The target was a PASTA domain-containing protein from Microbacteriaceae.

Target sequence: MGGAVDSGIENLKGTAQKAVEDAAGEALNGAGITTDGTLPASFPAEVPLVPGTTRGGGAGPDGTGWVAQITVSGADQFAVAQRQLEAAGYTASGVDTDAESGFGTFTGAAYRVVLTVSTDSEGQAIATYVVTSV

Starting nanobody, numbered sequentially along the chain: QVQLVQSGGGLVQAGGSLRLSCAASVRSFNFYLMGWYRQAPGKQRELVADIDGNGGTNYADSGKGRFTISRDNAKNTVYLQMNRLKPEDTAVYYCHAESLLLPRTDAWGQGTQVTVSS

Backbone model:
């Protein structure tokens, strides 16, 4: 069973794209995403984020969902982010990675995290964390 | 696969007004930076205006003060109101959607001709 992915860097698998969009839609419930270099003030501090430059994020109006986006050095940073979440007590499921992207769901005691790393046409990789309260 | 269907456009006298519309087939329209671009013959496609899911707008100088971008998130639609049109506004106008959630997920509308007669 493989998550075969086209070799292009924008080609996060269609099922993974849908999963991320659905999770973000539920998490943000109509709120948008900013790219102003800041995370929402309410973002849960106990959710560890992979090292990198904050691109932006969003927070849902109900206080139960968030998005964080971090610019990272490459798609290999999915594995770093996964290890970090697992060390913090999250259980991974549905992990699917290739040379240019990664996707997985991480469930902890308080939060569920849908994580993806994908690389844009300029070679810049973005880690996107969609966080919802359990 | 984002699909964008544009409407509006046409021929109008200088000083007149037009409203362009663009409907997007997306799940979460609020994650998209929506924009209008235009391309006159022999010129490069250039930004006219864009608007993020929270209503933040950005305008190019050429239409500032005359053009207004807006969006209706309930209808997945972005609009460009163009007032006091000039012959130099004549171009094909394109709707653009760019996902702020997923890199390299963007789409263009089919284009609509705007012709401003003097």
């Amino acid at each position: 069973m493989g998550g075969a992915v086209d070799s292009g860097i924008e080609n996060l698998k269609g099922t993974a794209q849908k999963a991320v969009e659905d999770a973000a839609g539920e998490a943000l419930n109509g709120a948008g995403i900013t790219t102003d270099g800041t995370l929402p003030a309410s973002f849960p501090a106990e959710v560890p984020l992979v090292p990198g430059t904050t691109r932006g994020g969003g927070a849902g109006p109900d206080g139960t969902g968030w998005v964080a986006q971090i610019t990272v050095s490459g798609a290999d940073q999915f594995a770093v982010a996964q290890r970090q979440l697992e060390a913090a007590g999250y259980t991974a499921s549905g992990v699917d990675t290739d040379a240019e992207s990664g996707f997985g769901t991480f469930t902890g005691a308080a939060y569920r995290v849908v994580l993806t790393v994908s690389t844009d046409s300029e070679g810049q990789a973005i880690a996107t964390y969609v966080v919802t309260s359990v | 696969q984002v699909q964008l269907v544009q409407s509006g456009g046409g021929l109008v006298q200088a000083g007149g007004s037009l409203r362009l519309s663009c409907a997007a087939s997306v799940r979460s329209f609020n994650f998209y930076l929506m924009g209008w671009y235009r391309q006159a013959p022999g010129k490069q496609r250039e930004l006219v205006a864009d608007i993020d899911g929270n209503g933040g707008t950005n305008y190019a100088d050429s239409g500032k003060g005359r053009f207004t971008i807006s969006r209706d998130n309930a209808k997945n639609t972005v609009y460009l109101q163009m007032n006091r049109l000039k012959p130099e506004d004549t171009a094909v106008y394109y709707c653009h959607a760019e996902s702020l959630l997923l890199p390299r997920t963007d789409a263009w509308g089919q284009g609509t001709q705007v012709t401003v007669s003097s």

All structures and binding effects were computed rather than measured.

The first mutant combined Phe31→Arg, Asn54→Gln and Arg104→Glu in the binder, and the model rated its interface about equal to the original. Phe31 had rested against target Ala24, Gly25, Leu28 and Ile33, a nonpolar patch that arginine only grazed. Gln54 added contact with target Thr34, and Glu104 hydrogen-bonded to target Ser118. Gains and losses may have cancelled, and the starting design was retained.

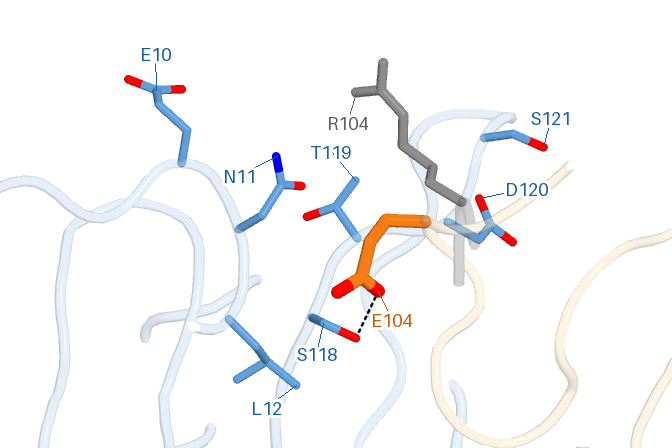
Binder Arg104→Glu near target Ser118 and Asp120, with the old side chain gray, the new one orange and target residues blue. These views use one predicted model apiece and draw its polar contacts as dashes; the text follows the consensus of the predictions, so the two can differ.

Leu101→Ala with Leu102→Ile appeared to hurt predicted binding. In the binder's CDR3 loop, Leu101 had covered target Val20, Glu21, Ala24 and Ile33, with a backbone hydrogen bond to Gln69. Alanine scarcely reached this surface. Since Ile102 kept its predecessor's partners, the loss of nonpolar bulk at 101 was the likelier cause.

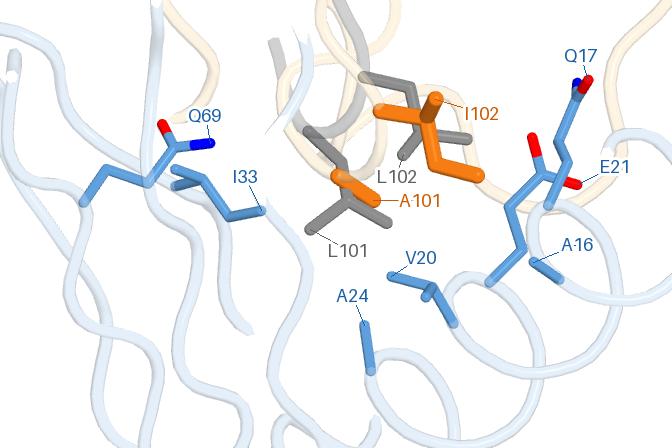
Binder Leu101→Ala and Leu102→Ile beside target Gln17, Val20, Glu21 and Ala24.

Asn54→Tyr and Leu102→Ser made predicted binding weaker. Tyr54 kept the hydrogen bond to the backbone of target Gly32 and spread onto Ile33 and Thr34. Leu102 had lain along Gln17, Val20 and Glu21 of the target helix, whereas the small, polar serine met only Gln17. Uncovering the helix plausibly cost more than the tyrosine supplied.

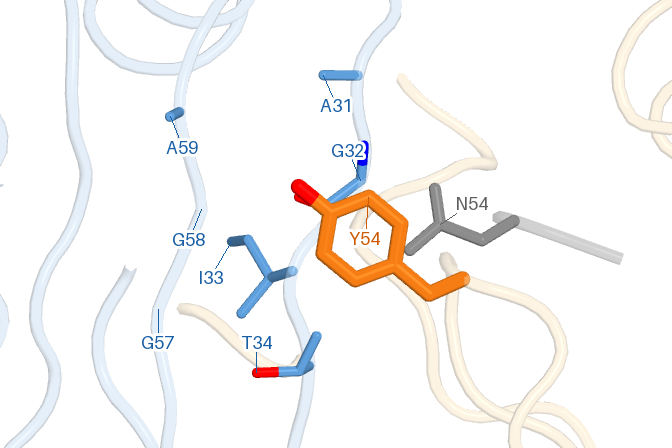
Binder Asn54→Tyr beside target Gly32, Ile33 and Thr34.

According to the model, Asn30→Ser with Leu101→Tyr greatly weakened the interface. No reliable bound arrangement emerged, so contacts could not be compared. Tyrosine may have been too large for the space between target Val20, Ala24 and Ile33, although its effect was not isolated.

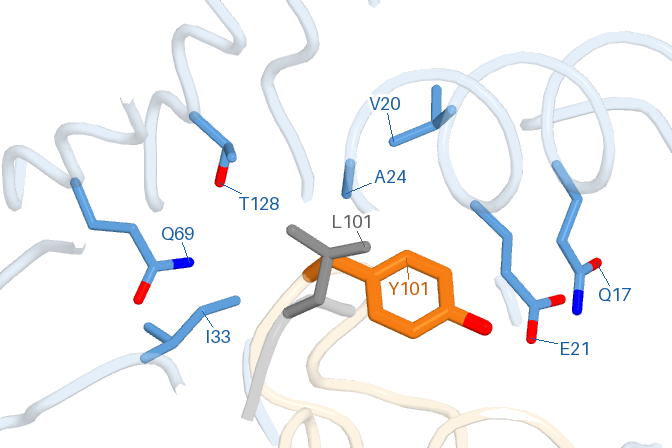
Binder Leu101→Tyr with target Val20, Ala24 and Ile33.

Tyr32→Ala with Pro103→Arg seemed to damage predicted binding severely, and again the binder could not be placed with confidence. Tyr32 had only brushed target Glu21, while Pro103 had sat against target Asp120 and Ile126. Either substitution might have disturbed the shape of a binding loop.

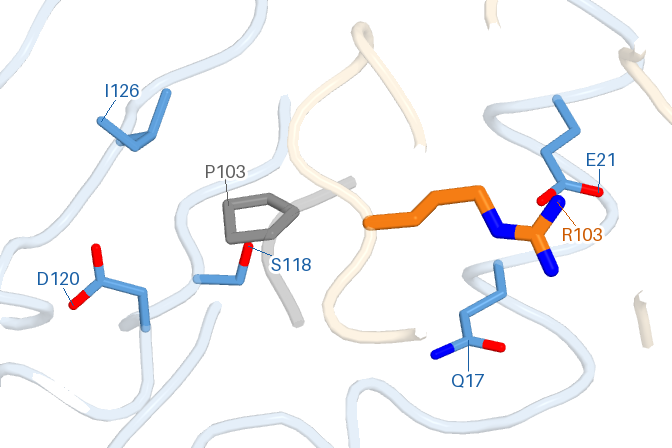
Binder Pro103→Arg laid onto the earlier design's pose, near target Asp120 and Ile126.

Phe31→Leu and Leu101→Ile made predicted binding stronger, and this mutant became the best design so far. Both new side chains met target Ala24 and Ile33, and Ile101 also retained Val20. Each had fewer partners than before, although binder Tyr32 gained a hydrogen bond to target Glu21. These aliphatic shapes may have fitted the patch more comfortably, but the contacts alone did not explain the gain.

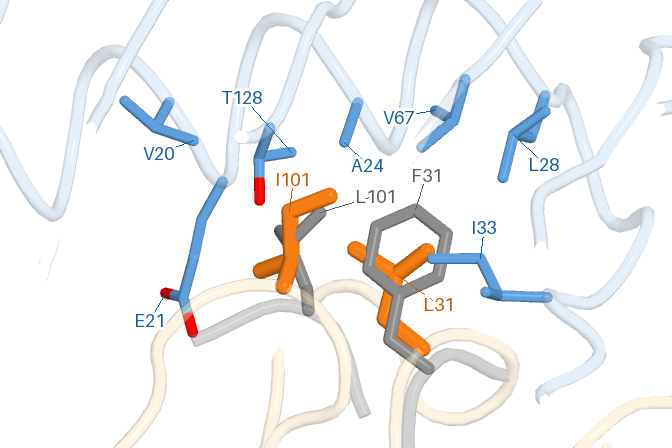
Binder Leu101→Ile and Phe31→Leu near target Val20, Ala24, Leu28 and Ile33.

The model found that Leu31→Val, Tyr32→Asp and Leu102→Met left the interface far weaker than in the best design so far. The shorter Val31 only skimmed target Ala24 and Ile33, and Met102 lost target Val20 and Glu21. Asp32 gave up the hydrogen bond to Glu21 and brought a negative charge toward an acidic helix. Any of these changes could have contributed.

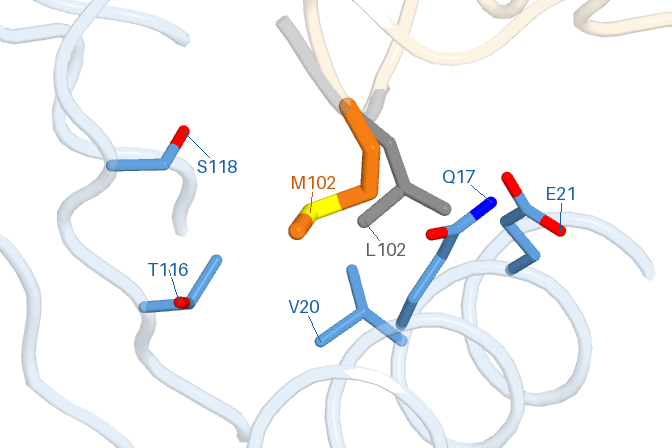
Binder Leu102→Met beside target Gln17, Val20 and Glu21.

Ser28→Tyr with Arg104→Gly appeared to help predicted binding, and both were carried forward. Ser28 had hardly reached target Gly25, but tyrosine lay across Glu21, Asp22 and Gly25 and hydrogen-bonded to Asp22. A helical glycine leaves room for a flat ring, which may explain the fit. Gly104 surrendered a salt bridge to target Glu100 and a hydrogen bond to the backbone of Thr119, so either the tyrosine outweighed those losses or glycine eased the loop.

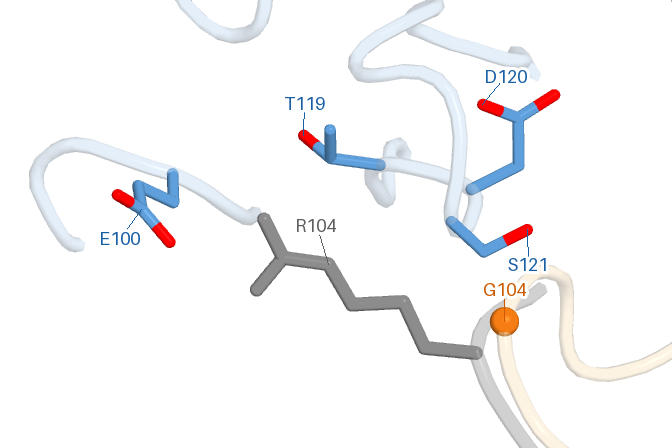
Binder Arg104→Gly near target Glu100, Thr119 and Asp120.

Pro103→Arg and Gly104→Ser made little difference to predicted binding and were not kept. Arg103 stayed against target Asp120 but lost Ile126 and approached the like charge of Arg55. Ser104 made only glancing contact, while binder Asp52 gained possibly compensating hydrogen bonds to target Thr35. The tolerance of arginine here cast suspicion on Tyr32→Ala in the earlier pairing, though the surrounding sequence differed.

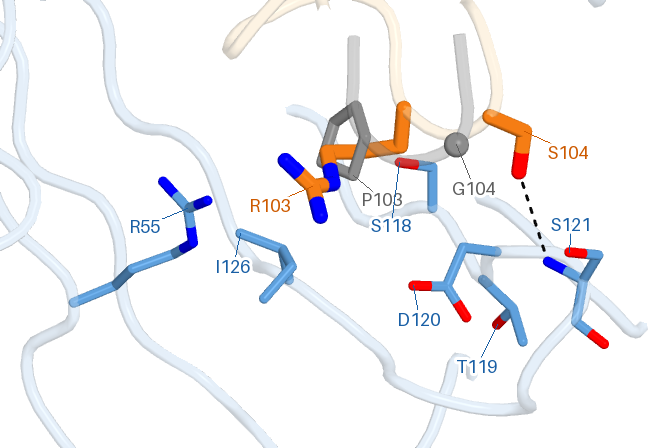
Binder Pro103→Arg and Gly104→Ser near target Arg55, Asp120 and Ile126.

In the model, Asn30→Ser with Pro103→Leu strengthened the interface, giving a new best design so far. Leu103 preserved the contacts with target Asp120 and Ile126 and added Thr119, suggesting that a longer nonpolar side chain suited these strands. Ser30 hydrogen-bonded to the target backbone at both Gly30 and Ala31, where asparagine had bonded only to Ala31. Its acceptance also pointed to Leu101→Tyr as the probable source of the earlier large loss.

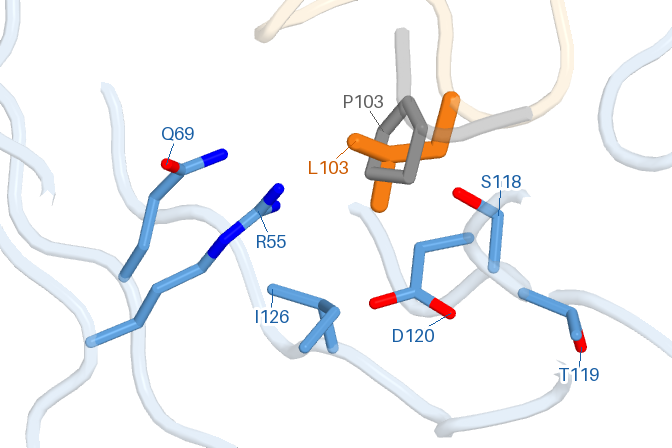
Binder Pro103→Leu beside target Thr119, Asp120 and Ile126.

Asp52→Asn, Ser99→Asn and Asp106→Glu seemed to improve predicted binding, and all were retained. Ser99 had made no lasting contact, whereas the longer Asn99 hydrogen-bonded to target Glu21, a natural partner for an amide donor. Asn52 lost the hydrogen bonds to target Thr35, while binder Asn54 regained a bond to target Gly32 that had lapsed in the previous mutant. Position 106 had no stable partner before or after. The bond to Glu21 was an attractive but unproven explanation.

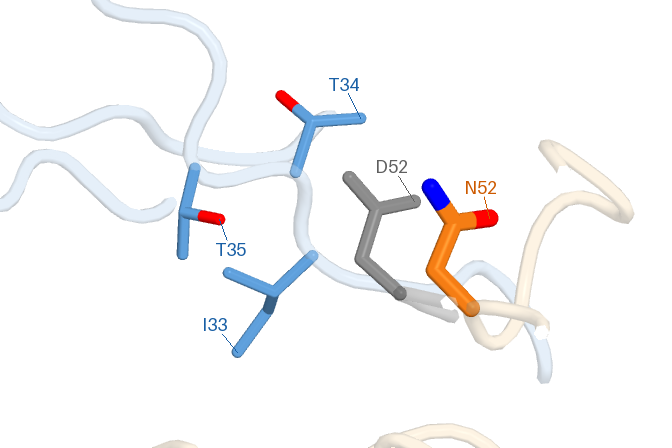
Binder Asp52→Asn beside target Ile33, Thr34 and Thr35.

Asn52→Ala and Leu103→Phe made computed binding weaker. Phenylalanine touched more of the target, adding Arg55, Ser118 and Thr119, but its rigid ring may have suited this polar rim poorly. Position 52 remained marginal as alanine, and binder Asn54 lost its hold on target Gly32. Broader contact did not ensure a better prediction.

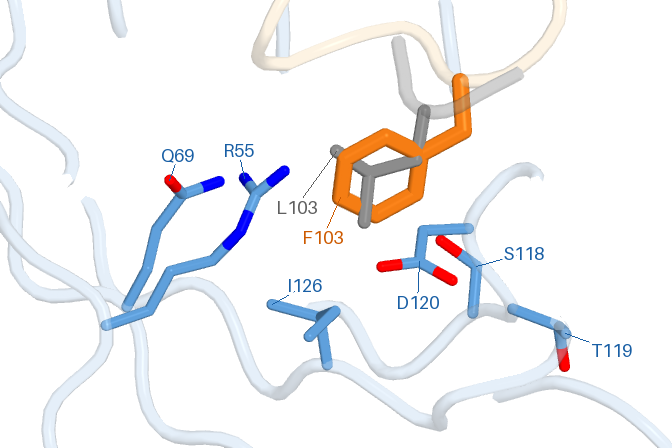
Binder Leu103→Phe among target Arg55, Ser118, Asp120 and Ile126.

The model indicated that Tyr32→Lys with Gly104→Tyr weakened the interface. Lys32 turned a slight touch with target Glu21 into a salt bridge. Tyr104 met target Asp120 and Ser121 and hydrogen-bonded to the Asp120 backbone, where glycine had lacked a steady partner. These apparent gains did not account for the outcome, and the cost may have lain in the conformation of the binder's loops.

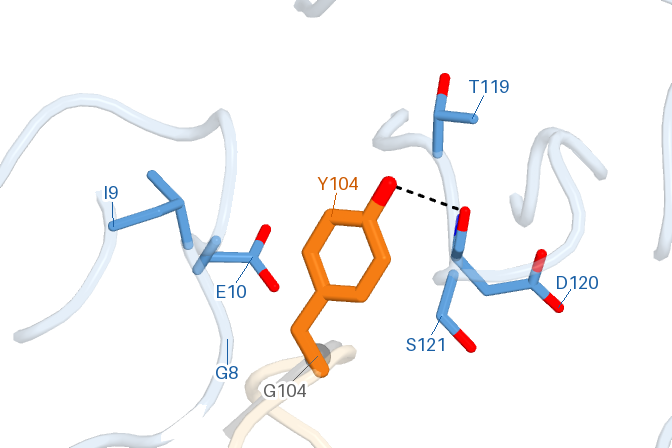
Binder Gly104→Tyr near target Thr119, Asp120 and Ser121.

Leu100→Trp with Thr105→Glu appeared to reduce predicted binding. Tryptophan kept leucine's contacts with target Ile33 and Thr35 and added interactions with Arg55 and Gln69, while position 105 stayed unengaged. Again the contacts offered no clear cause. The large ring may have been awkward to accommodate, or the added negative charge unwelcome near an acidic target.

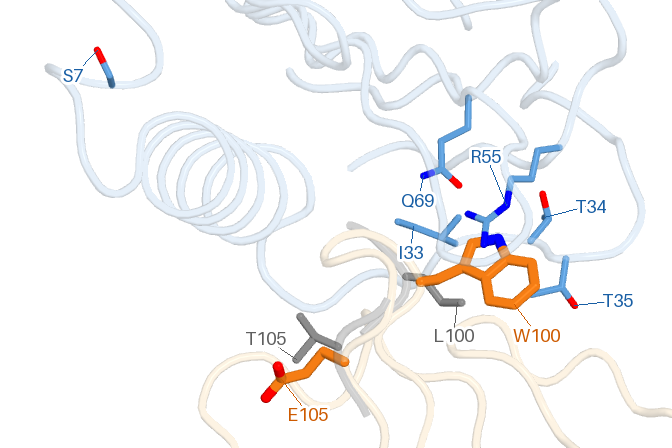
Binder Leu100→Trp and Thr105→Glu with target Ile33, Thr35, Arg55 and Gln69.

Asn99→Ser and Leu103→Gly made predicted binding weaker than in the best design so far. Serine lost the hydrogen bond to target Glu21, and glycine had no side chain to lay against target Asp120 and Ile126. The result was consistent with a role for either interaction or both.

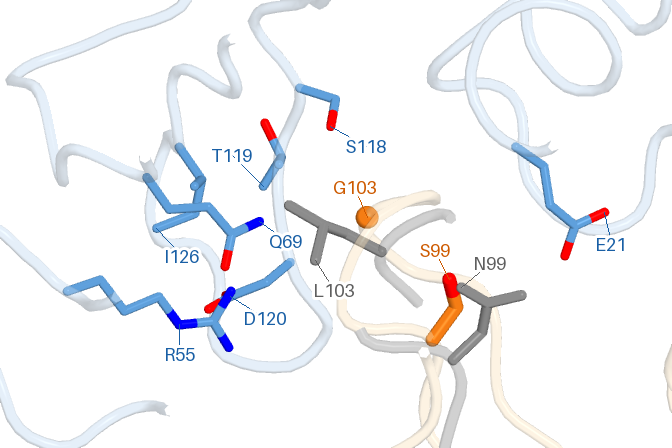
Binder Leu103→Gly and Asn99→Ser with target Glu21, Asp120 and Ile126.

The best design overall carried Ser28→Tyr, Asn30→Ser, Phe31→Leu, Asp52→Asn, Ser99→Asn, Leu101→Ile, Pro103→Leu, Arg104→Gly and Asp106→Glu. Its interface was modelled with confidence and predicted to be far better than that of the starting nanobody.

Final sequence: QVQLVQSGGGLVQAGGSLRLSCAASVRYFSLYLMGWYRQAPGKQRELVADINGNGGTNYADSGKGRFTISRDNAKNTVYLQMNRLKPEDTAVYYCHAENLILLGTEAWGQGTQVTVSS

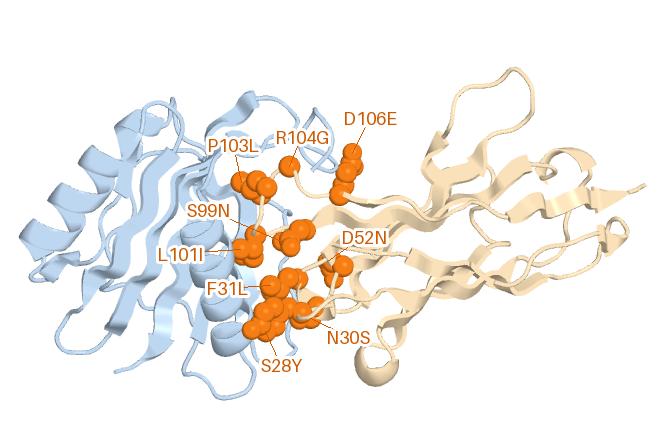
The final complex, with the target pale blue, the binder pale orange and side chains that differ from the start as orange spheres.

Taken together, the predictions favored a run of medium-sized aliphatic side chains in the binder's CDR3: Leu100 on target Ile33 and Thr35, Ile101 on target Val20, Ala24 and Ile33, Leu102 along target Gln17 and Glu21, and Leu103 on target Asp120 and Ile126. From CDR1, Leu31 added cover for target Ala24. Around this core they favored partners for the acidic helix, with binder Arg27 and Tyr28 engaging target Asp22 and binder Asn99 engaging target Glu21. The small polar Ser30 and Asn54 bonded to the backbone of the target loop at Ala31 and Gly32.

The predictions disfavored mutants with aromatic rings at binder positions 100, 101 or 103, very small residues at 101 to 103, or any tested replacement of Tyr32 or Leu102. Because substitutions always came in groups, these preferences remained inferences, but they pointed toward side chains sized to fit the surface over those that simply touched more of it.